Scientist: A tryptophan lies among the strands of our target, a PH domain-containing protein, at the site where a 72-residue minibinder is modelled.

The target sequence is MRAGIRKALIDNIKELKGCYEPNVPNKDTKKPYMVVVQGQDNDNGETIGFERSIEVWIYEGRTTFKKLDKLTKQVIEILDMNTIVDESENEAFTCIYKGTSENDIVVEEWDAIARGIRFSVIALEDKEDATSDRWVEALSKYTKDLLEIESYKDNWKKNFIAPCALWRTTNVENKRINYHLIEITKTMKCHVVSKNKDEIVKFLEALETSLIIDKRVRLREDKNMYLTLVSVVEDRESDMFTTGQLTVVFKMIGKIKREGPIMDKIYSNGNLK

The starting binder is HRRPKTAQELWEEFFAARQRFLEAAQREYEARGGGSPSSDDGIITLTAEQQQQFHQMQSEFEEQQRELARRQ

Backbone model:
Amino acid sequence: MRAGIRKALIDNIKELKGCYEPNVPNKDTKKPYMVVVQGQDNDNGETIGFERSIEVWIYEGRTTFKKLDKLTKQVIEILDMNTIVDESENEAFTCIYKGTSENDIVVEEWDAIARGIRFSVIALEDKEDATSDRWVEALSKYTKDLLEIESYKDNWKKNFIAPCALWRTTNVENKRINYHLIEITKTMKCHVVSKNKDEIVKFLEALETSLIIDKRVRLREDKNMYLTLVSVVEDRESDMFTTGQLTVVFKMIGKIKREGPIMDKIYSNGNLK
Amino acid sequence: HRRPKTAQELWEEFFAARQRFLEAAQREYEARGGGSPSSDDGIITLTAEQQQQFHQMQSEFEEQQRELARRQ
Repeated sequence: MRAGIRKALIDNIKELKGCYEPNVPNKDTKKPYMVVVQGQDNDNGETIGFERSIEVWIYEGRTTFKKLDKLTKQVIEILDMNTIVDESENEAFTCIYKGTSENDIVVEEWDAIARGIRFSVIALEDKEDATSDRWVEALSKYTKDLLEIESYKDNWKKNFIAPCALWRTTNVENKRINYHLIEITKTMKCHVVSKNKDEIVKFLEALETSLIIDKRVRLREDKNMYLTLVSVVEDRESDMFTTGQLTVVFKMIGKIKREGPIMDKIYSNGNLK
Repeated sequence: HRRPKTAQELWEEFFAARQRFLEAAQREYEARGGGSPSSDDGIITLTAEQQQQFHQMQSEFEEQQRELARRQ
């Protein structure tokens, strides 16, 4: 992982003299250079799983901070929401910019100034997709068709592509209507991710408007089976990776099959709604 | 008897300790007459020895993380 980041920085920043481990540089190390530090893996819950912190420390000659600002922008541009390839580990992953260090550092005896830039890799491994909820699959397809962006299911991919969406189910409720029928209600989250904040707003508005107007989402193309919208709640202040901006409730009428303990069939009874 | 610290707790302790180190280094710099009381906020000045300690803290934290990962 660190080797891929070092290579991306060296290959894309012509003025960079080197990229090192923390204990390698000294007062004679040619500037500008960078130090890549890998932080701890954190459990961020089931959607994220383990995420990893990474810091890039930029060292520049003791000049105006303008050169440090320029290098800061270049590092962010190269790494933030871009695919990073580490050939030595045979892996690809996506970094997310998390901010700069609270302080810039002056090292008088080294005639240097420094700044830390924080990144996160939000998923360290890909989880299996084979058990995805059919409602999640249908909403991912709906979103992909509407917005023409990639839509992930249940969990983030290690190497995700922005702009994108992600759908997940957070709650399931089954209520018996009568001897033959069940009402299935699911609370679902949608995340919308982009480098461009205005684009996030546009995608959220388009998705909400389309869901409200359409009211229904086709569950299966080969049958008249639909998810019916109950409500849409948006919080644009929610974290786009961990929480998601939309909480959406859908319902559907299912038929009780008496052969098993679990409902084997879902019928679209739009006429019962 | 304390339970083992989580990875998150170790990281939060590291960042707090690093920040305290940087602030103490700036107070020492100011005590030596190295800066104006109104000097630029958000800048911390290190000696060469303090810069080596800064990198050593980072290197030790990374070793702690590798050790924790091996126990998994």

How do they meet?

Colleague: Every structure and binding outcome here comes from computation, not measurement. That tryptophan is target W57. The binder's two helices lie against the site, while its short strand pairs with the target's backbone around D104 to E108. Each mutant is compared with the baseline, the best design so far.

Scientist: On the binder's strand, L46 packs against target I105 and makes backbone hydrogen bonds to V106 and E108. What does L46E do?

Colleague: Predicted binding is much weaker, and no reliable pose emerges. A charge probably sits poorly against the nonpolar I105.

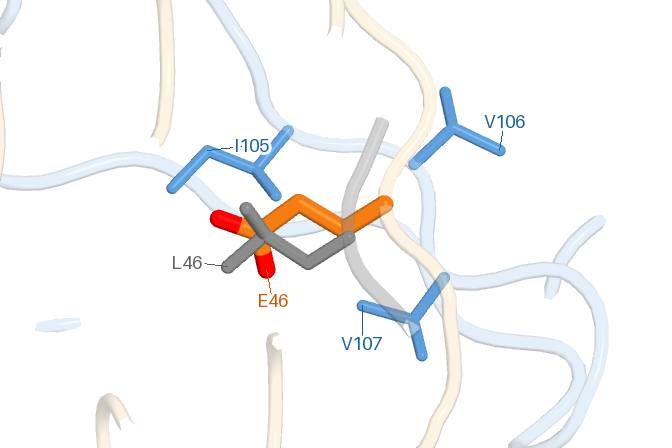
L46E beside target I105, V106 and V107, with the old side chain gray, the new one orange and target residues blue. Dashes in these pictures mark polar contacts in a single prediction; the text counts only contacts that most of the models share.

Scientist: What about Q51Y/F54Y in the second helix? Q51 hydrogen-bonds to target Y59 and touches V107 and W110; F54 rests on target W57 and I105.

Colleague: That is a large predicted loss, with the placement uncertain. Extra bulk may crowd this patch, but neither replacement can be blamed individually.

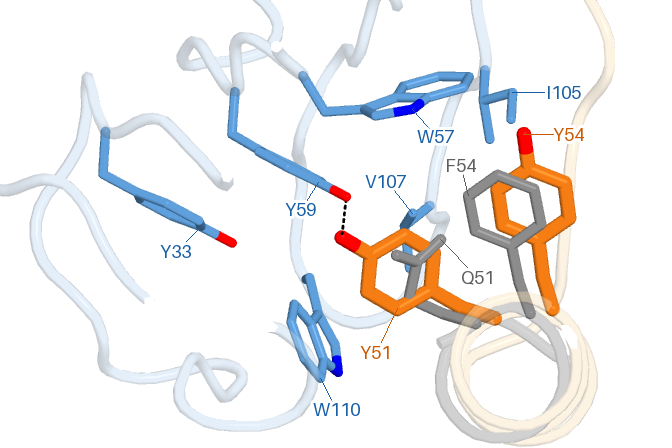
Q51Y/F54Y among target Y33, W57, Y59, I105, V107 and W110.

Scientist: In the first helix, R18 forms a salt bridge with target E55, close to the similarly charged R118. How does R18D fare?

Colleague: It is a far poorer predicted binder, without a dependable pose. Aspartate presumably trades attraction to E55 for repulsion.

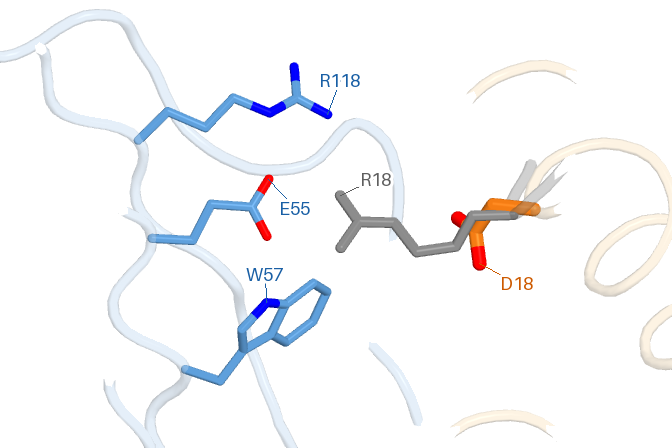
R18D, laid onto the earlier design's pose, with target E55, W57 and R118.

Scientist: And E62R? This second-helix glutamate pairs with target R2, touches V37, hydrogen-bonds to Q38's backbone and lies near the acidic E21.

Colleague: Predicted binding weakens, and the pose is unresolved. Pairing with R2 likely matters more than escaping E21's charge.

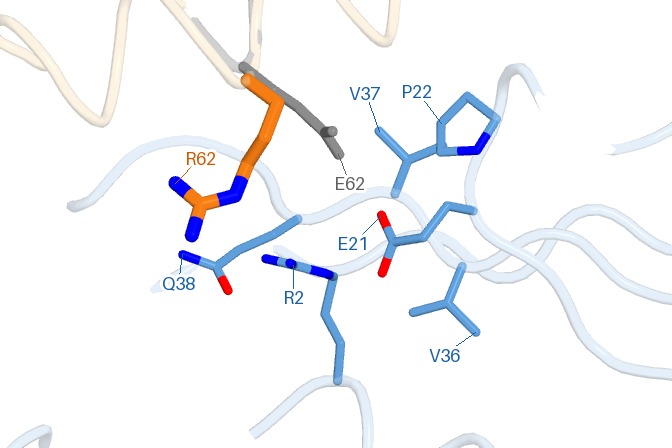
E62R with target R2, E21, P22, V36, V37 and Q38.

Scientist: Strand residue T45 lies against target V106 and E108. What comes of T45I?

Colleague: A predicted loss, with no trustworthy structure. Isoleucine keeps the branching that suits strands, so the missing hydroxyl may be the cost.

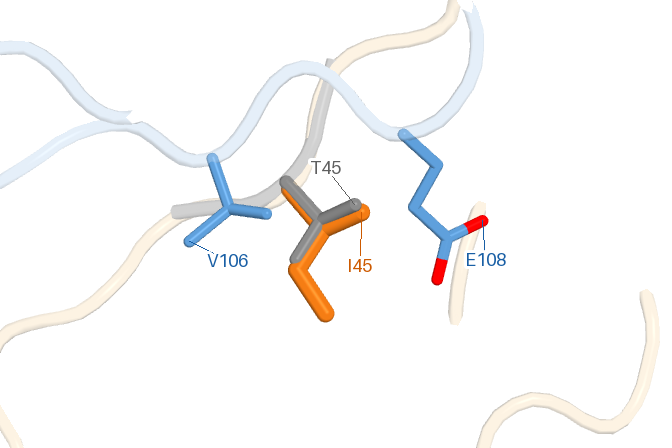
T45I next to target V106 and E108.

Scientist: Suppose R18F puts a ring in place of the arginine that pairs with target E55.

Colleague: The mutant is a poorer predicted binder, though less so than R18D, and its pose is uncertain. Removing the salt bridge seems costly even without adding an opposing charge.

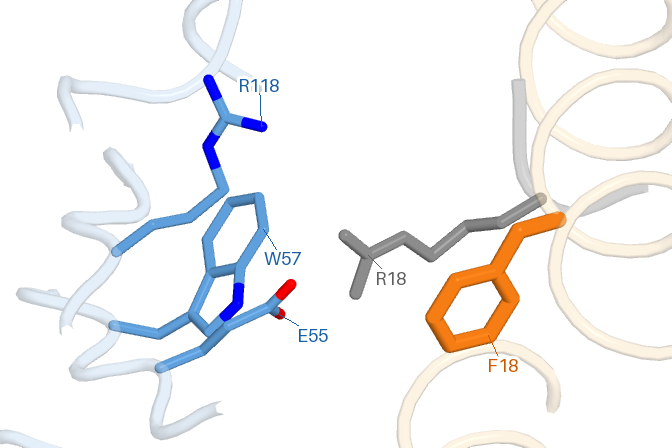
R18F near target E55, W57 and R118.

Scientist: How about L46M, changing the leucine on target I105 to another nonpolar residue?

Colleague: Predicted binding is weaker. Methionine keeps the packing and backbone bonds, and binder A48 gains target W110, but binder F15 and Q19 lose target E55 and N103, respectively. Leucine's branched shape may seat the binder better.

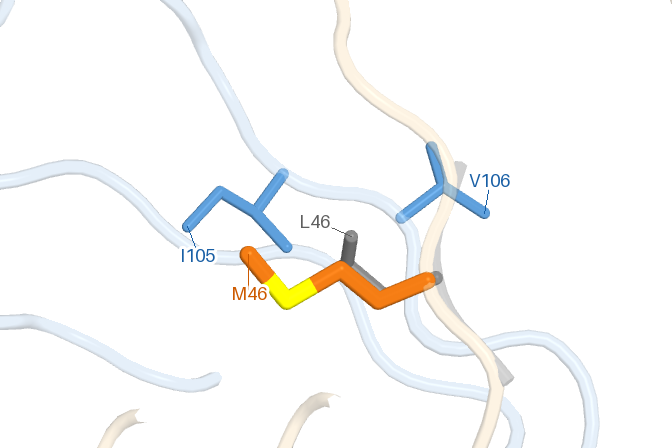
L46M against target I105 and V106.

Scientist: And L46Y, at that same contact with I105?

Colleague: The predicted loss is large, and the binder has no convincing placement. Tyrosine may be too bulky beside the paired strands.

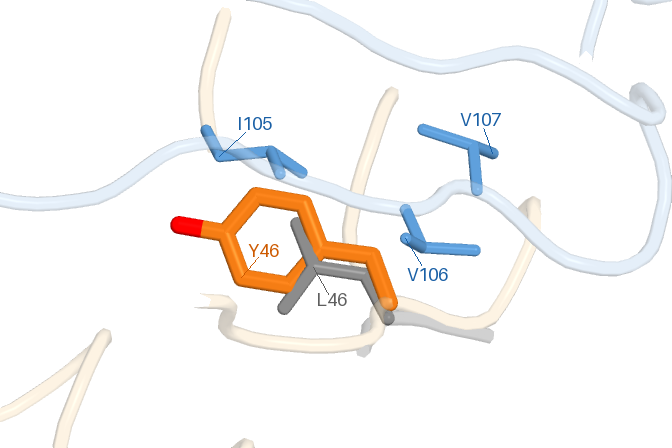
L46Y beside target I105, V106 and V107.

Scientist: A7, in the first helix, touches target Q40, while F54 covers target W57 and I105. What happens with A7V/F54W?

Colleague: Together they make a poorer predicted binder with an unsettled pose. Both side chains grow, so either could crowd its neighbors.

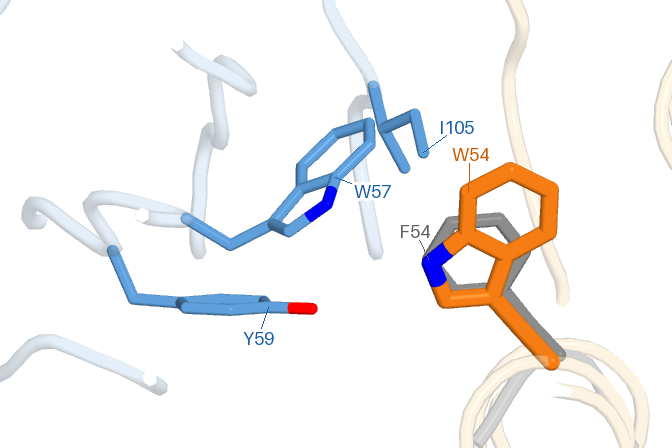
F54W with target W57, Y59 and I105.

Scientist: Take A7S alone, changing the alanine against target Q40.

Colleague: Predicted binding is much stronger, and this becomes the baseline. Serine hydrogen-bonds to Q40's backbone and touches target N42, so a small hydroxyl appears to suit this polar loop. Binder W11 also gains target I54 and E55, and binder Q56 bonds to target N23, although some packing by binder F15, Y29 and T45 disappears.

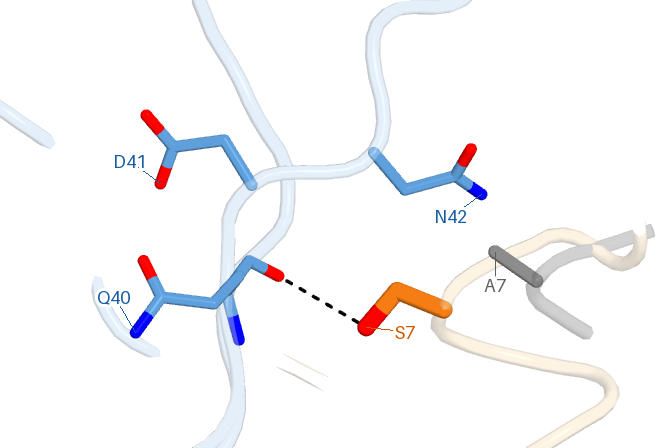
A7S at target Q40, D41 and N42.

Scientist: On that baseline, what does Q51E do to the glutamine that bonds to target Y59 and packs against V107 and W110?

Colleague: It brings a large predicted loss and no reliable pose. The shape hardly changes, suggesting that this spot disfavors a negative charge or needs the amide's hydrogen-bond donor.

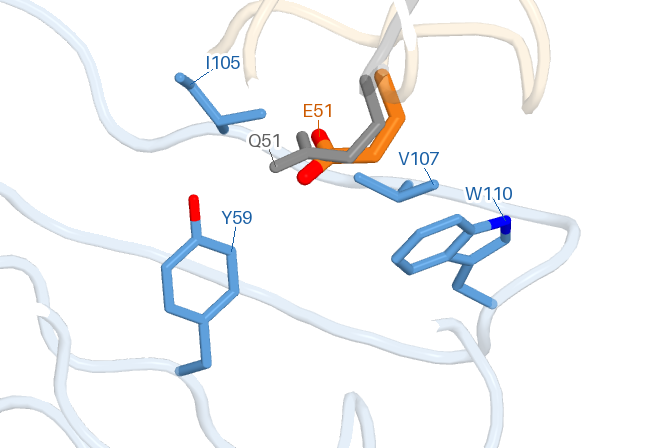
Q51E among target Y59, I105, V107 and W110.

Scientist: Q58, in the second helix, touches target P22 and V37. How does Q58W compare?

Colleague: Predicted binding is weaker. Tryptophan keeps those contacts and adds target V35, W57 and Y59, while binder S7 loses target N42. The contacts don't readily explain the result; a wider footprint need not mean a better fit.

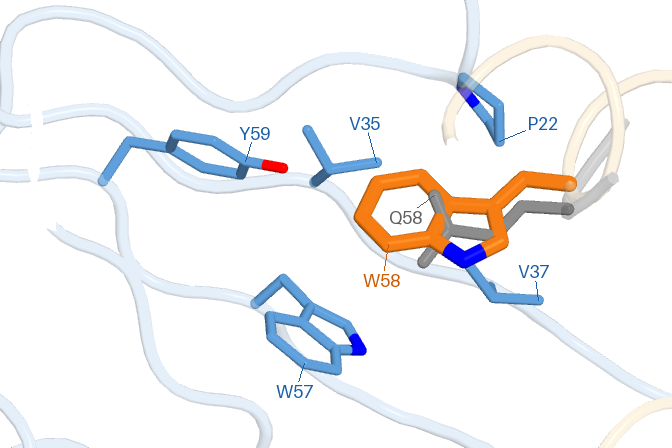
Q58W with target P22, V35, V37, W57 and Y59.

Scientist: Consider W11M/F14A in the first helix. W11 spans target G39, S53, I54 and E55, while F14 just grazes E55.

Colleague: This is a far poorer predicted binder. Methionine only brushes target S53, alanine makes no lasting contact, and binder S7 loses its bond to target Q40. Losing the broad tryptophan ring is a plausible cause, but F14A may contribute.

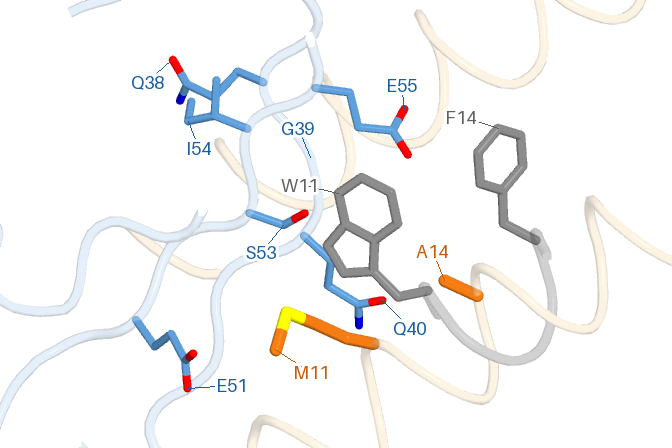
W11M/F14A with target Q38, G39, Q40, E51, S53, I54 and E55.

Scientist: What about L22A/F54M? First-helix L22 lightly contacts target N103 and I105, and F54 sits on target W57 and I105.

Colleague: Predicted binding is far weaker, leaving the pose in doubt. The pair may strip nonpolar support from around I105, though their separate effects are unknown.

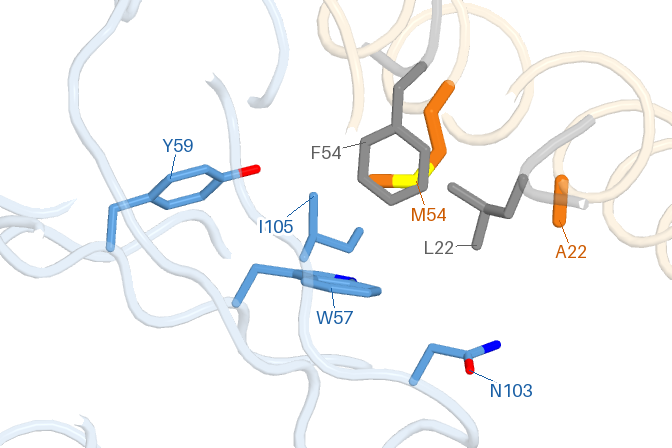
L22A/F54M near target W57, Y59, N103 and I105.

Scientist: Strand residue I44 touches target N103 and makes backbone bonds to D104 and V106; second-helix H55 rests on target W110. How does I44V/H55Q do?

Colleague: It gives a predicted gain, and both replacements join A7S in the baseline. Valine preserves the strand contacts, and binder T45 regains target V106. Glutamine stays on W110 and hydrogen-bonds to the backbone of target P22 and P25. Those bonds may help, but neither replacement is isolated.

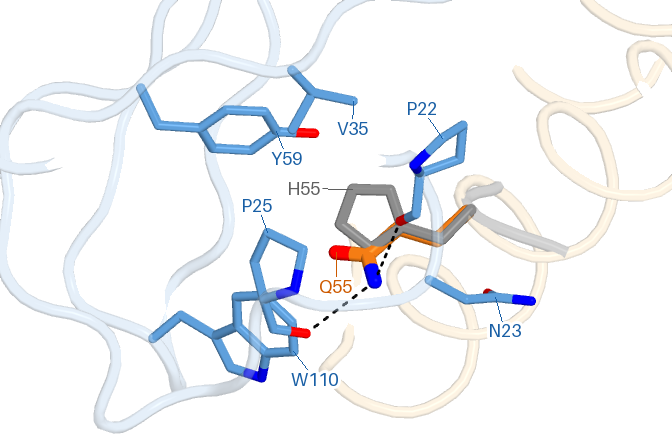
H55Q with target P22, N23, P25, V35, Y59 and W110.

Scientist: Then T45V/Q55M? T45 lies on target V106 and E108, and Q55 has those loop bonds and the W110 contact.

Colleague: Predicted binding weakens. Valine keeps only E108, while methionine packs against target P22, P25, Y59 and W110 without the hydrogen bonds. Either lost polar group could matter; a useful hydroxyl at 45 would also fit T45I.

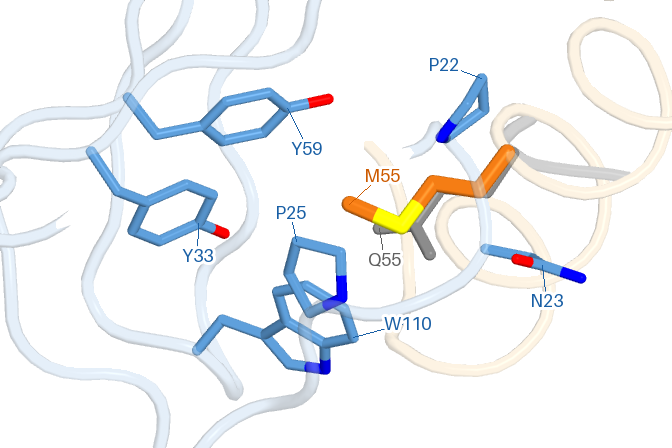
Q55M with target P22, N23, P25, Y33, Y59 and W110.

Scientist: And R18N/L46F, replacing the arginine paired with target E55 and the leucine on target I105?

Colleague: The predicted loss is large. Asparagine scarcely reaches E55, and binder W11 loses target G39, I54 and E55. Phenylalanine keeps its place on I105 and in the strand pairing. The broken salt bridge fits the earlier results at 18, but ring bulk at 46 may share the cost.

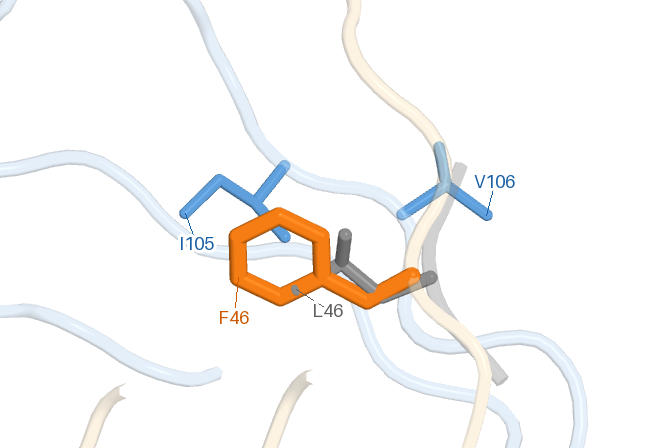
L46F against target I105 and V106.

Scientist: Which design comes out best overall?

Colleague: A7S/I44V/H55Q, a far stronger predicted binder than the start, with a confidently modelled interface.

Its sequence is HRRPKTSQELWEEFFAARQRFLEAAQREYEARGGGSPSSDDGIVTLTAEQQQQFQQMQSEFEEQQRELARRQ

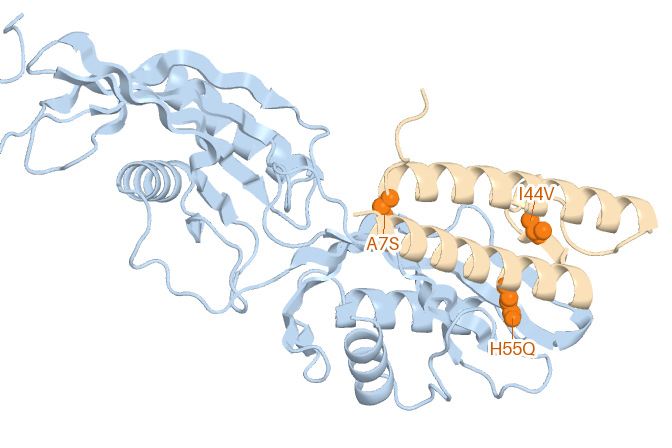
The final complex, with the target pale blue, the binder pale orange and side chains that differ from the start as orange spheres.

Scientist: So what does this target want from a binder?

Colleague: The predictions favor a strand paired with target D104 and V106, carrying threonine at binder position 45 and leucine at 46 against target I105. Around it, they favor binder R18 opposite target E55, binder E62 opposite target R2, a neutral glutamine at 51 by target Y59, and serine at 7 for the backbone of target Q40.

With less certainty, because they change only in pairs, they favor binder W11 over target S53 to E55, F54 on target W57, V44 in the strand and Q55 reaching the target's P22 loop. They disfavor reversing the paired charges, placing acids at binder 46 or 51, putting large rings at 46 or 58, and trading polar groups for nonpolar packing alone.